# A helical minibinder against an ABC transporter ATP-binding protein

The target was an ABC transporter ATP-binding protein from Lactobacillaceae, or possibly one domain of it. Its binding site consisted mainly of a helical surface and neighbouring loops, which a 70-residue minibinder met with two helices. All structures and outcomes described here were computed from models of the interface, not measured.

Target sequence: MTNKNLLVVEHLTKNYPKFHLTDISFALAPGTIMGLIGVNGAGKSTILKSIAGLVTPDEGTIVNAATDNLAVMLGETVYYPEKRLATITAITRRFYPTWDAAQYRYYLDFFKLDDHQRVKTLSTGMQIKYQLAVAMSHHAPVLILDEPTSGIDPVSRQAIGQVLQHYVADGQHSILFSTHITTDLAAVADTITYIHDGKLLYTAPKAAFSAHFKQQFGLKATDPLSFDEIMLKIERQVLVDAIPD

Starting binder sequence: MRPRAILIPLQALKTFDNEEELEKFIDKVQELLKKIKDGEEAFDEIQEALEDGNIEEAVKLLEEELKKYQ

Computed backbone of the complex, before any changes:
């Protein structure tokens, strides 16, 4: 019971005319943060949208521990500038029977947000913090984030990372987030899943992920290998094959 | 709540500029959610109209679907 996965994706397959997502399988354990990485067009958004129910898979199953309760931040959400945050919250909570007003106020306080403010007075980073405060306040076991720190300042990225780690620490929640910002991946992820050309290339705990590619690239365990370098080596092979000499 | 219907309020909050019209739209979405059976396709069309910024089309589609349950 206490170690049951909160999200299970099995054999997820989706075919488009020019792109195929094939046989994607992974699971989210309670209390974990999984980083989903790969180049644009590799299939990350299709995976996230399939979990959110926006894409109907051709094959496979997706099982969420709370079928009707998923926390989602897909793409950059821009509300109308004149909306007060409290108005957005009042509408949003109507769709979540499990809404927790005390938890919402806790996150607002942590992020130093006043929900009487209008959207137009918030920076991009403040808007992301508000969206997280809402998403984390209805007790969804699984939180799905598409590029949650892209385009915001380092201080805000650090605060967001701390909140994500806090959110999973009680063992009742798990997070799946996509990013190409490898410093955020290194700082907050527990497990890493690499998607390449519509297929799951490798998934492992962060340290084992690095060790696997060190061995594959002929490096010693003590040699440095950054996530940027891993991505470059994987994707350079494809680029070299595609460009004629 | 149905998976596709979860995104309607989020997109409506992004798309609508008039708060009174937004509230009326959300009330009708919740009414449809209570009445609709096994037909998530209606929400797909409404969602697409909202994503295109076509408030008038989204409202029209929602009202047409609600009329099926009068």
């Amino acid at each position: 019971m206490t170690n049951k996965n909160l999200l299970v994706v099995e054999h997820l397959t989706k075919n488009y005319p020019k792109f195929h997502l094939t046989d994607i399988s992974f699971a989210l354990a309670p209390g974990t943060i999984m980083g989903l990485i790969g180049v644009n067009g590799a299939g990350k958004s299709t995976i996230l949208k399939s979990i959110a129910g926006l894409v109907t898979p051709d094959e496979g199953t997706i099982v969420n521990a709370a079928t009707d309760n998923l926390a989602v931040m897909l793409g950059e959400t821009v509300y109308y500038p004149e909306k007060r945050l409290a108005t957005i919250t009042a509408i949003t909570r109507r769709f979540y029977p499990t809404w927790d007003a005390a938890q919402y106020r806790y996150y607002l306080d942590f992020f130093k947000l006043d929900d009487h403010q209008r959207v137009k007075t918030l920076s991009t980073g403040m808007q992301i913090k508000y969206q997280l405060a809402v998403a984390m306040s209805h007790h969804a076991p699984v939180l799905i984030l598409d590029e949650p720190t892209s385009g915001i300042d380092p201080v805000s990225r650090q605060a967001i990372g701390q909140v994500l780690q806090h959110y999973v620490a009680d063992g009742q929640h798990s997070i799946l987030f996509s990013t190409h910002i490898t410093t955020d991946l290194a700082a907050v992820a527990d497990t890493i899943t690499y998607i390449h050309d519509g297929k799951l290339l490798y998934t492992a705990p962060k340290a084992a992920f690095s060790a696997h590619f060190k061995q594959q690239f002929g490096l010693k365990a003590t040699d440095p290998l950054s996530f940027d370098e891993i991505m470059l080596k994987i994707e350079r092979q494809v680029l070299v094959d595609a460009i004629p000499d | 709540m149905r998976p596709r219907a979860i995104l309607i309020p989020l997109q409506a909050l992004k798309t609508f500029d008039n708060e009174e019209e937004l509230e009326k739209f959300i009330d009708k979405v919740q009414e449809l959610l209570k009445k609709i059976k096994d037909g998530e396709e209606a929400f797909d069309e409404i969602q697409e109209a909202l994503e295109d910024g076509n408030i008038e089309e989204a409202v029209k589609l929602l009202e047409e679907e609600l009329k099926k349950y009068q």

Each round mutated the current lead, initially the starting binder, and was compared with it. Residues belong to the binder unless assigned to the target.

## The two helices and their connecting loop

Round 1 introduced R4V/L22F/E23V/D27E. Arg4 had grazed target Gly53, Leu54 and Thr56, Leu22 had rested on target Lys83 and Ile91, and Glu23 and Asp27 had formed salt bridges with target Arg94. The variant ranked far lower and had no reliable binding pose. Removing an acid beside the arginine may have contributed, but no mutation was isolated.

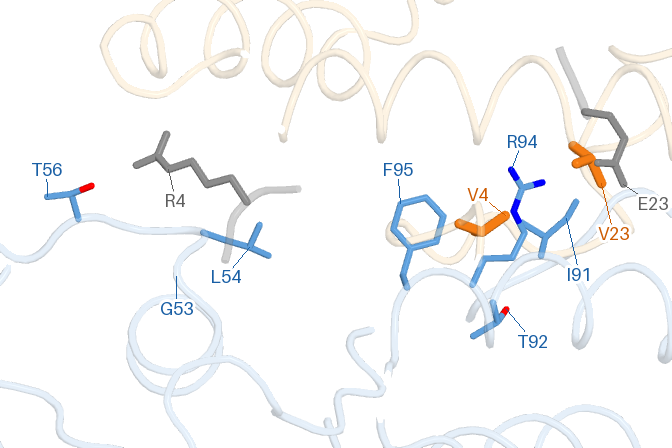
R4V and E23V on the earlier pose near target Leu54 and Arg94, with old side chains gray, new ones orange and target residues blue. Here and below, any dashes link polar atoms that lie close in one sampled model; the description keeps to bonds found in a majority of the models.

Round 2, L7G/L13H/L22F/L33A, replaced leucines that had touched the target at Leu54 (Leu7), Tyr79, Ile88 and Ile91 (Leu13), Lys83 and Ile91 (Leu22), and Phe95 (Leu33). It was expected to reduce affinity sharply. No dependable complex emerged, plausibly because so much nonpolar packing was disturbed at once.

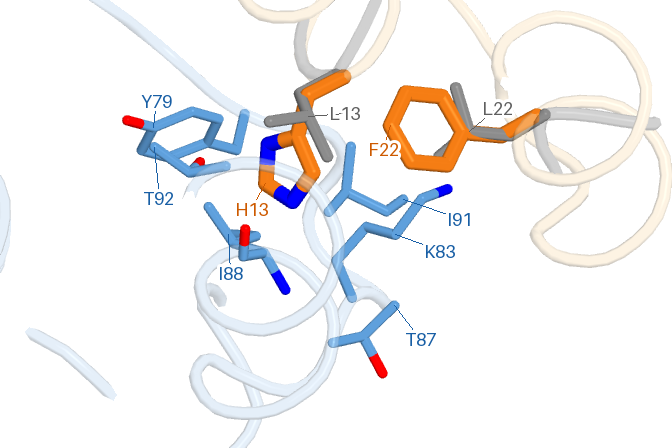
L13H and L22F laid onto the earlier pose beside target Tyr79, Lys83, Ile88 and Ile91.

In round 3, P3F/R4L/L13W/F16Q altered Leu13 along with Pro3 and Arg4, which had both brushed the target around Gly53, and Phe16, whose backbone had hydrogen-bonded to target Lys83. This design ranked much lower, with its placement uncertain. Tryptophan may have crowded the leucine's site, though the other mutations could also have mattered.

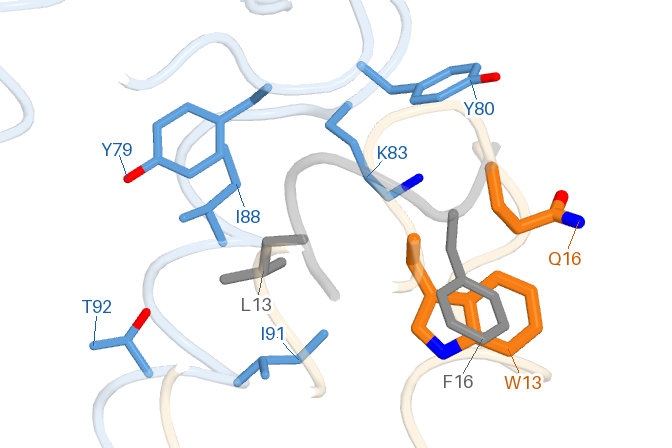
L13W and F16Q superimposed on the earlier pose near target Tyr79, Lys83 and Ile88.

Round 4 tested L13A alone, shortening the side chain that had lain against target Tyr79, Ile88 and Ile91. It ranked lower and gave no trustworthy pose. A methyl group probably could not fill the space among these hydrophobic residues.

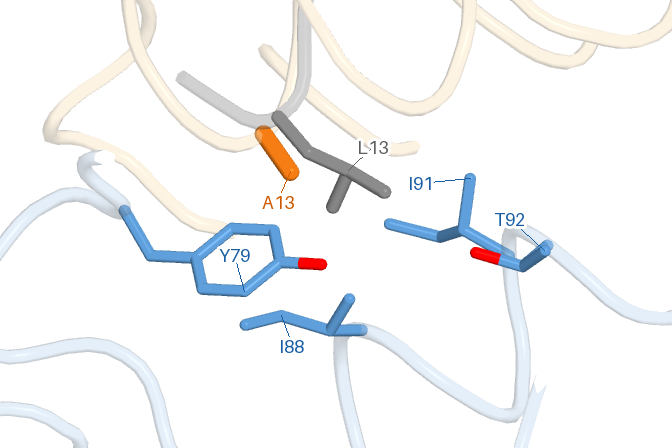
L13A beside target Tyr79, Ile88 and Ile91.

Round 5 combined M1L/L13F/D17Y/Q30H. Leu13 aside, Met1 had touched target Phe95, Asp17 had touched target Tyr80, and Gln30 had hydrogen-bonded to target Arg94 while lying against Phe95. A large reduction in affinity was expected, and the pose was unresolved. Every Leu13 replacement had now accompanied an uncertain pose, suggesting a need for leucine's size and shape, although only alanine was tested alone.

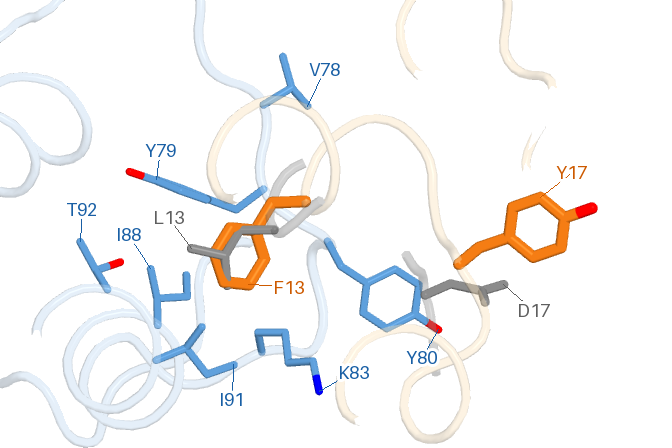
L13F and D17Y near target Tyr79, Tyr80 and Ile88.

## Around target Thr87, Arg94 and Phe95

Round 6 made R4A/I26L/D27Q/L33M. Arg4 had skimmed the target's Leu54 loop, Ile26 had packed against target Ile91 and Phe95, Asp27 had paired with target Arg94, and Leu33 had met target Phe95. The variant ranked lower. Leu26 and Met33 kept their partners, and Ala4 gained a backbone hydrogen bond with target Ala52, but neutral Gln27 hardly reached the arginine. The lost salt bridge was a plausible cause, as were lost hydrogen bonds to target Lys83 and Thr87.

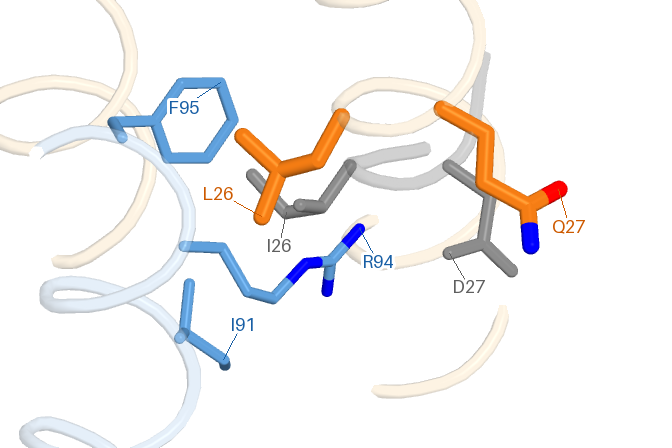
I26L and D27Q facing target Ile91, Arg94 and Phe95.

Round 7, Q30K, replaced the glutamine that had hydrogen-bonded to both the backbone and side chain of target Arg94. The mutation was expected to reduce affinity. Lysine preserved the packing and the bond to the backbone but lost the side-chain bond, and its positive charge probably suited the arginine poorly.

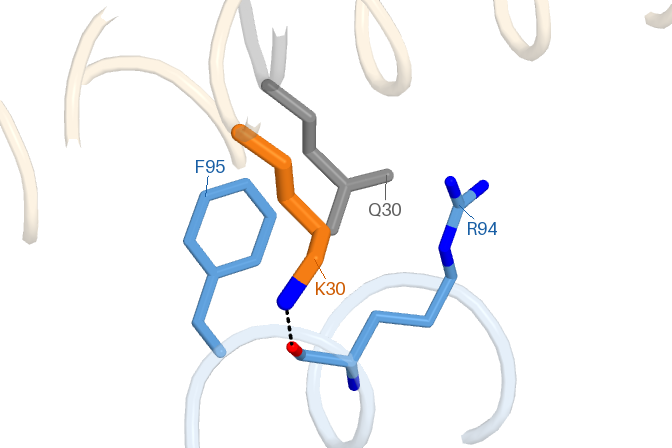
Q30K next to target Arg94 and Phe95.

In round 8, E19P changed a helix 2 glutamate that had touched and hydrogen-bonded to target Thr87. The design ranked far lower and could not be placed reliably. Proline lacks the carboxylate and also restricts the backbone, so it may have disturbed the local shape.

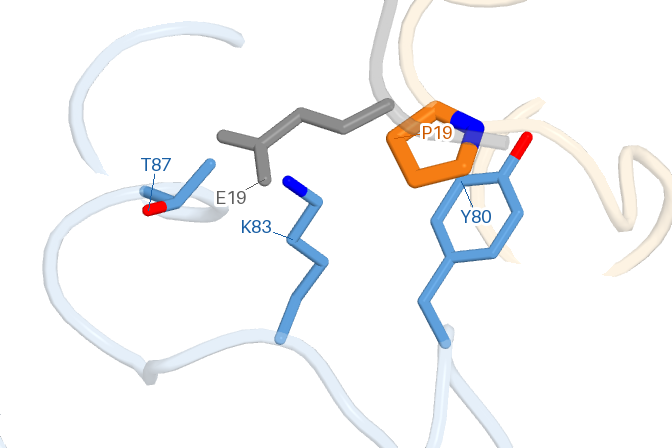
E19P near target Tyr80, Lys83 and Thr87.

Round 9 applied L7W/K14V/F16D/V29I. Leu7, Lys14 and Val29 had contacted target Leu54, Val78 and Phe95, respectively, and the Phe16 backbone had bonded to target Lys83. Affinity was expected to fall steeply. Without a credible pose, the contacts could not identify the cause.

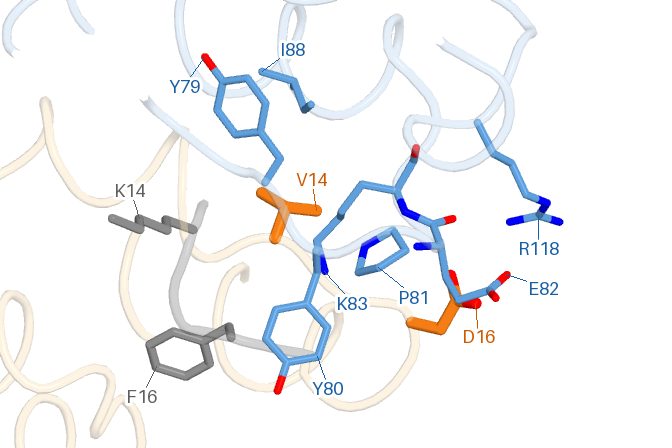
K14V and F16D overlaid on the earlier pose near target Tyr80, Lys83 and Ile88.

Round 10, I26V, trimmed the side chain lying on target Ile91 and Phe95. It ranked about level with the current lead, which was retained. Valine kept both contacts and added target Arg94, so a smaller branched residue apparently sufficed. The bond from Glu19 to target Thr87 vanished without net cost, suggesting that its loss alone had not explained round 8.

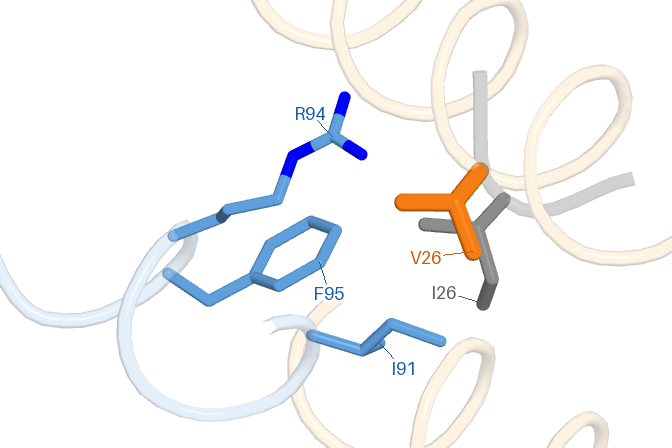
I26V against target Ile91, Arg94 and Phe95.

## Helix 1 and the helix 2 face beside it

Round 11 brought together P3I/I6V/E23D/Q30E. Pro3 had only grazed target Ala52 and Gly53, and Ile6 target Tyr96, while Glu23 and Gln30 had made polar contacts with target Arg94. The variant ranked higher and became the current lead.

The pose shifted. Ile3 packed against target Ala52, Leu54, Leu70 and Val72, and Val6 against target Phe95 and Tyr96. Glu30 formed a salt bridge with target Arg94, although Asp23 had no consistent partner. Arg2 gained a salt bridge with target Asp68 and hydrogen bonds to the target backbone. Added hydrophobic burial and charge pairing probably outweighed the contacts lost by Leu7, Leu13 and Phe16, but no single mutation could be credited.

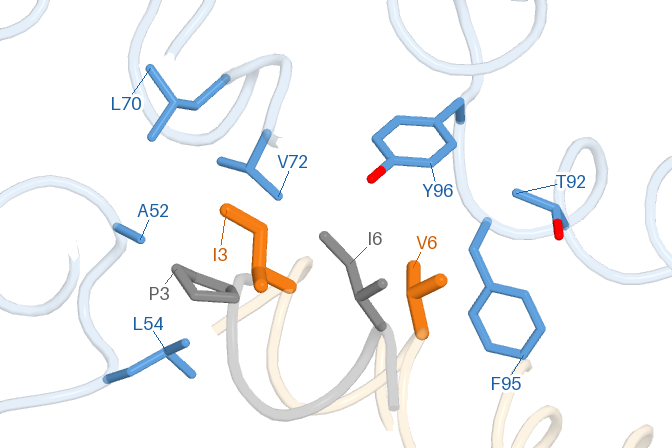
P3I and I6V near target Leu54, Val72, Phe95 and Tyr96, with the old binder laid onto the new pose.

Round 12 tried L10K/I26Y/D27E/E30L. Leu10 had packed on target Tyr79, Ile26 on target Ile91 and Phe95, and both acids had paired with target Arg94. It ranked far below the current lead, with no secure pose. Adding charge at a nonpolar contact, enlarging residue 26 and removing an acid were all possible causes.

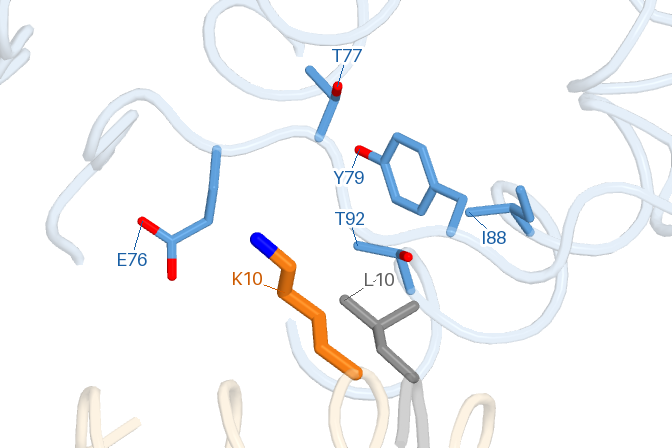
L10K beside target Glu76, Thr77 and Tyr79.

Round 13, R2Q/L10V/I26Y/E30N, revisited three of those positions and changed Arg2, the partner of target Asp68. It too was expected to reduce affinity greatly, and its binding mode was undetermined. Neutral amides could not sustain the salt bridges of Arg2 and Glu30, though the tyrosine shared with round 12 was also suspect.

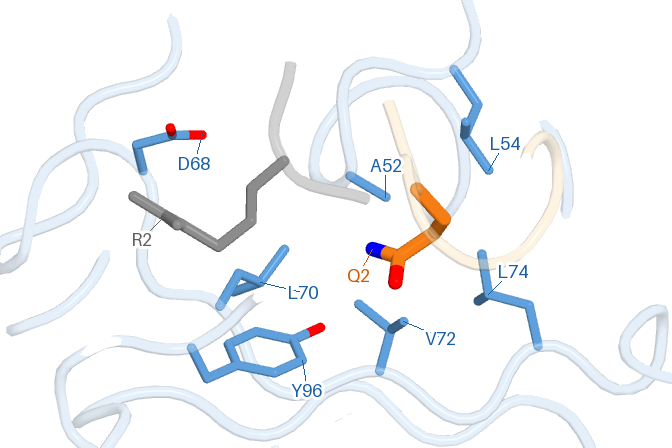
R2Q placed on the earlier pose near target Asp68, Leu70 and Tyr96.

In round 14, V6L/K14R/V29R/L33M changed Lys14, which had contacted target Val78 and Tyr80, and three residues that had lain on target Phe95. The design ranked much lower and lacked a convincing pose. Larger side chains, including a charged one, may have crowded the aromatic ring.

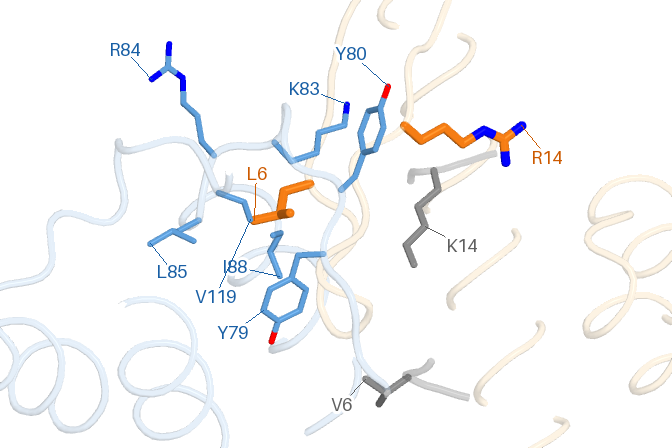
K14R and V6L modelled on the earlier pose, with target Tyr79, Tyr80 and Lys83 among the residues drawn.

Round 15, P9A, replaced a helix 1 proline that had touched target Ile91 and Phe95. It was expected to enhance affinity and was carried forward as the current lead. Ala9 touched only target Phe95, while Leu7 regained target Leu54, Leu13 reached target Thr87 and Ile26 reached target Arg94. Lys14 and Leu33 lost contacts. Restoring a backbone NH probably allowed a more regular, better-seated helix.

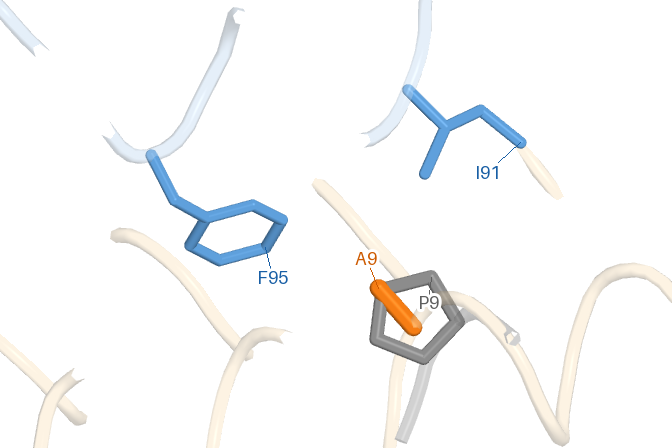
P9A beside target Ile91 and Phe95.

Round 16 tested R4L. By then, Arg4 had come to pack on target Leu54 and hydrogen-bond to the backbone of target Gly53 and Leu54. The variant ranked far lower. Leucine kept the packing but lost the hydrogen bonds, suggesting that this loop needed a side-chain donor. That reading fitted the earlier nonpolar replacements, although Arg4 had made little contact then and other mutations had accompanied them.

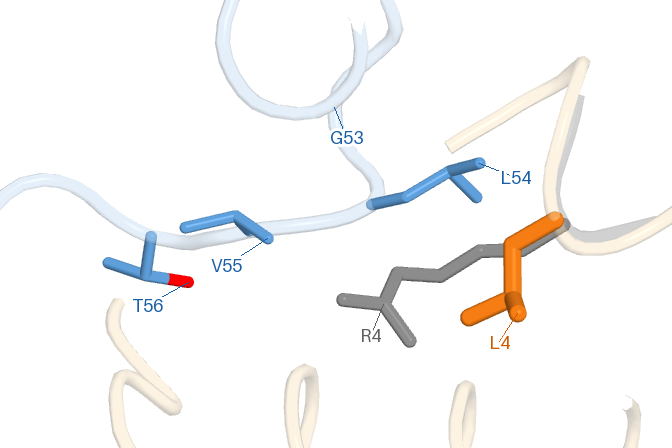
R4L against target Gly53, Leu54, Val55 and Thr56.

## The complete interface

The best design was the round 15 lead, carrying P3I/I6V/P9A/E23D/Q30E. It ranked far higher than the starting binder, and its interface was predicted with confidence.

Final binder sequence: MRIRAVLIALQALKTFDNEEELDKFIDKVEELLKKIKDGEEAFDEIQEALEDGNIEEAVKLLEEELKKYQ

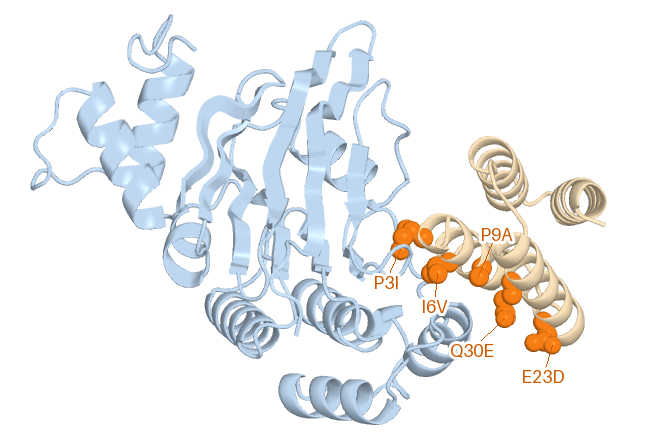
The final complex, with the target pale blue, the binder pale orange and the side chains that differ from the start as orange spheres.

The predictions favored compact nonpolar residues around target Phe95: Ala5, Val6, Ala9, Val29 and isoleucine or valine at position 26. They also favored Leu13 against target Ile88 and Ile91, with Leu10 on target Tyr79, and Ile3 against target Leu54 and Val72.

The preferred polar residues complemented the target. Asp23, Asp27 and Glu30 all paired with target Arg94 in the final model, Arg2 paired with target Asp68, and Arg4 donated hydrogen bonds to the target's Gly53–Leu54 backbone.

Single mutations argued against proline at position 9 or 19, alanine at 13, lysine at 30 and leucine at 4. Combined mutations suggested, less firmly, avoiding aromatic bulk at 13 or 26 and keeping the charges that faced target Arg94 and Asp68.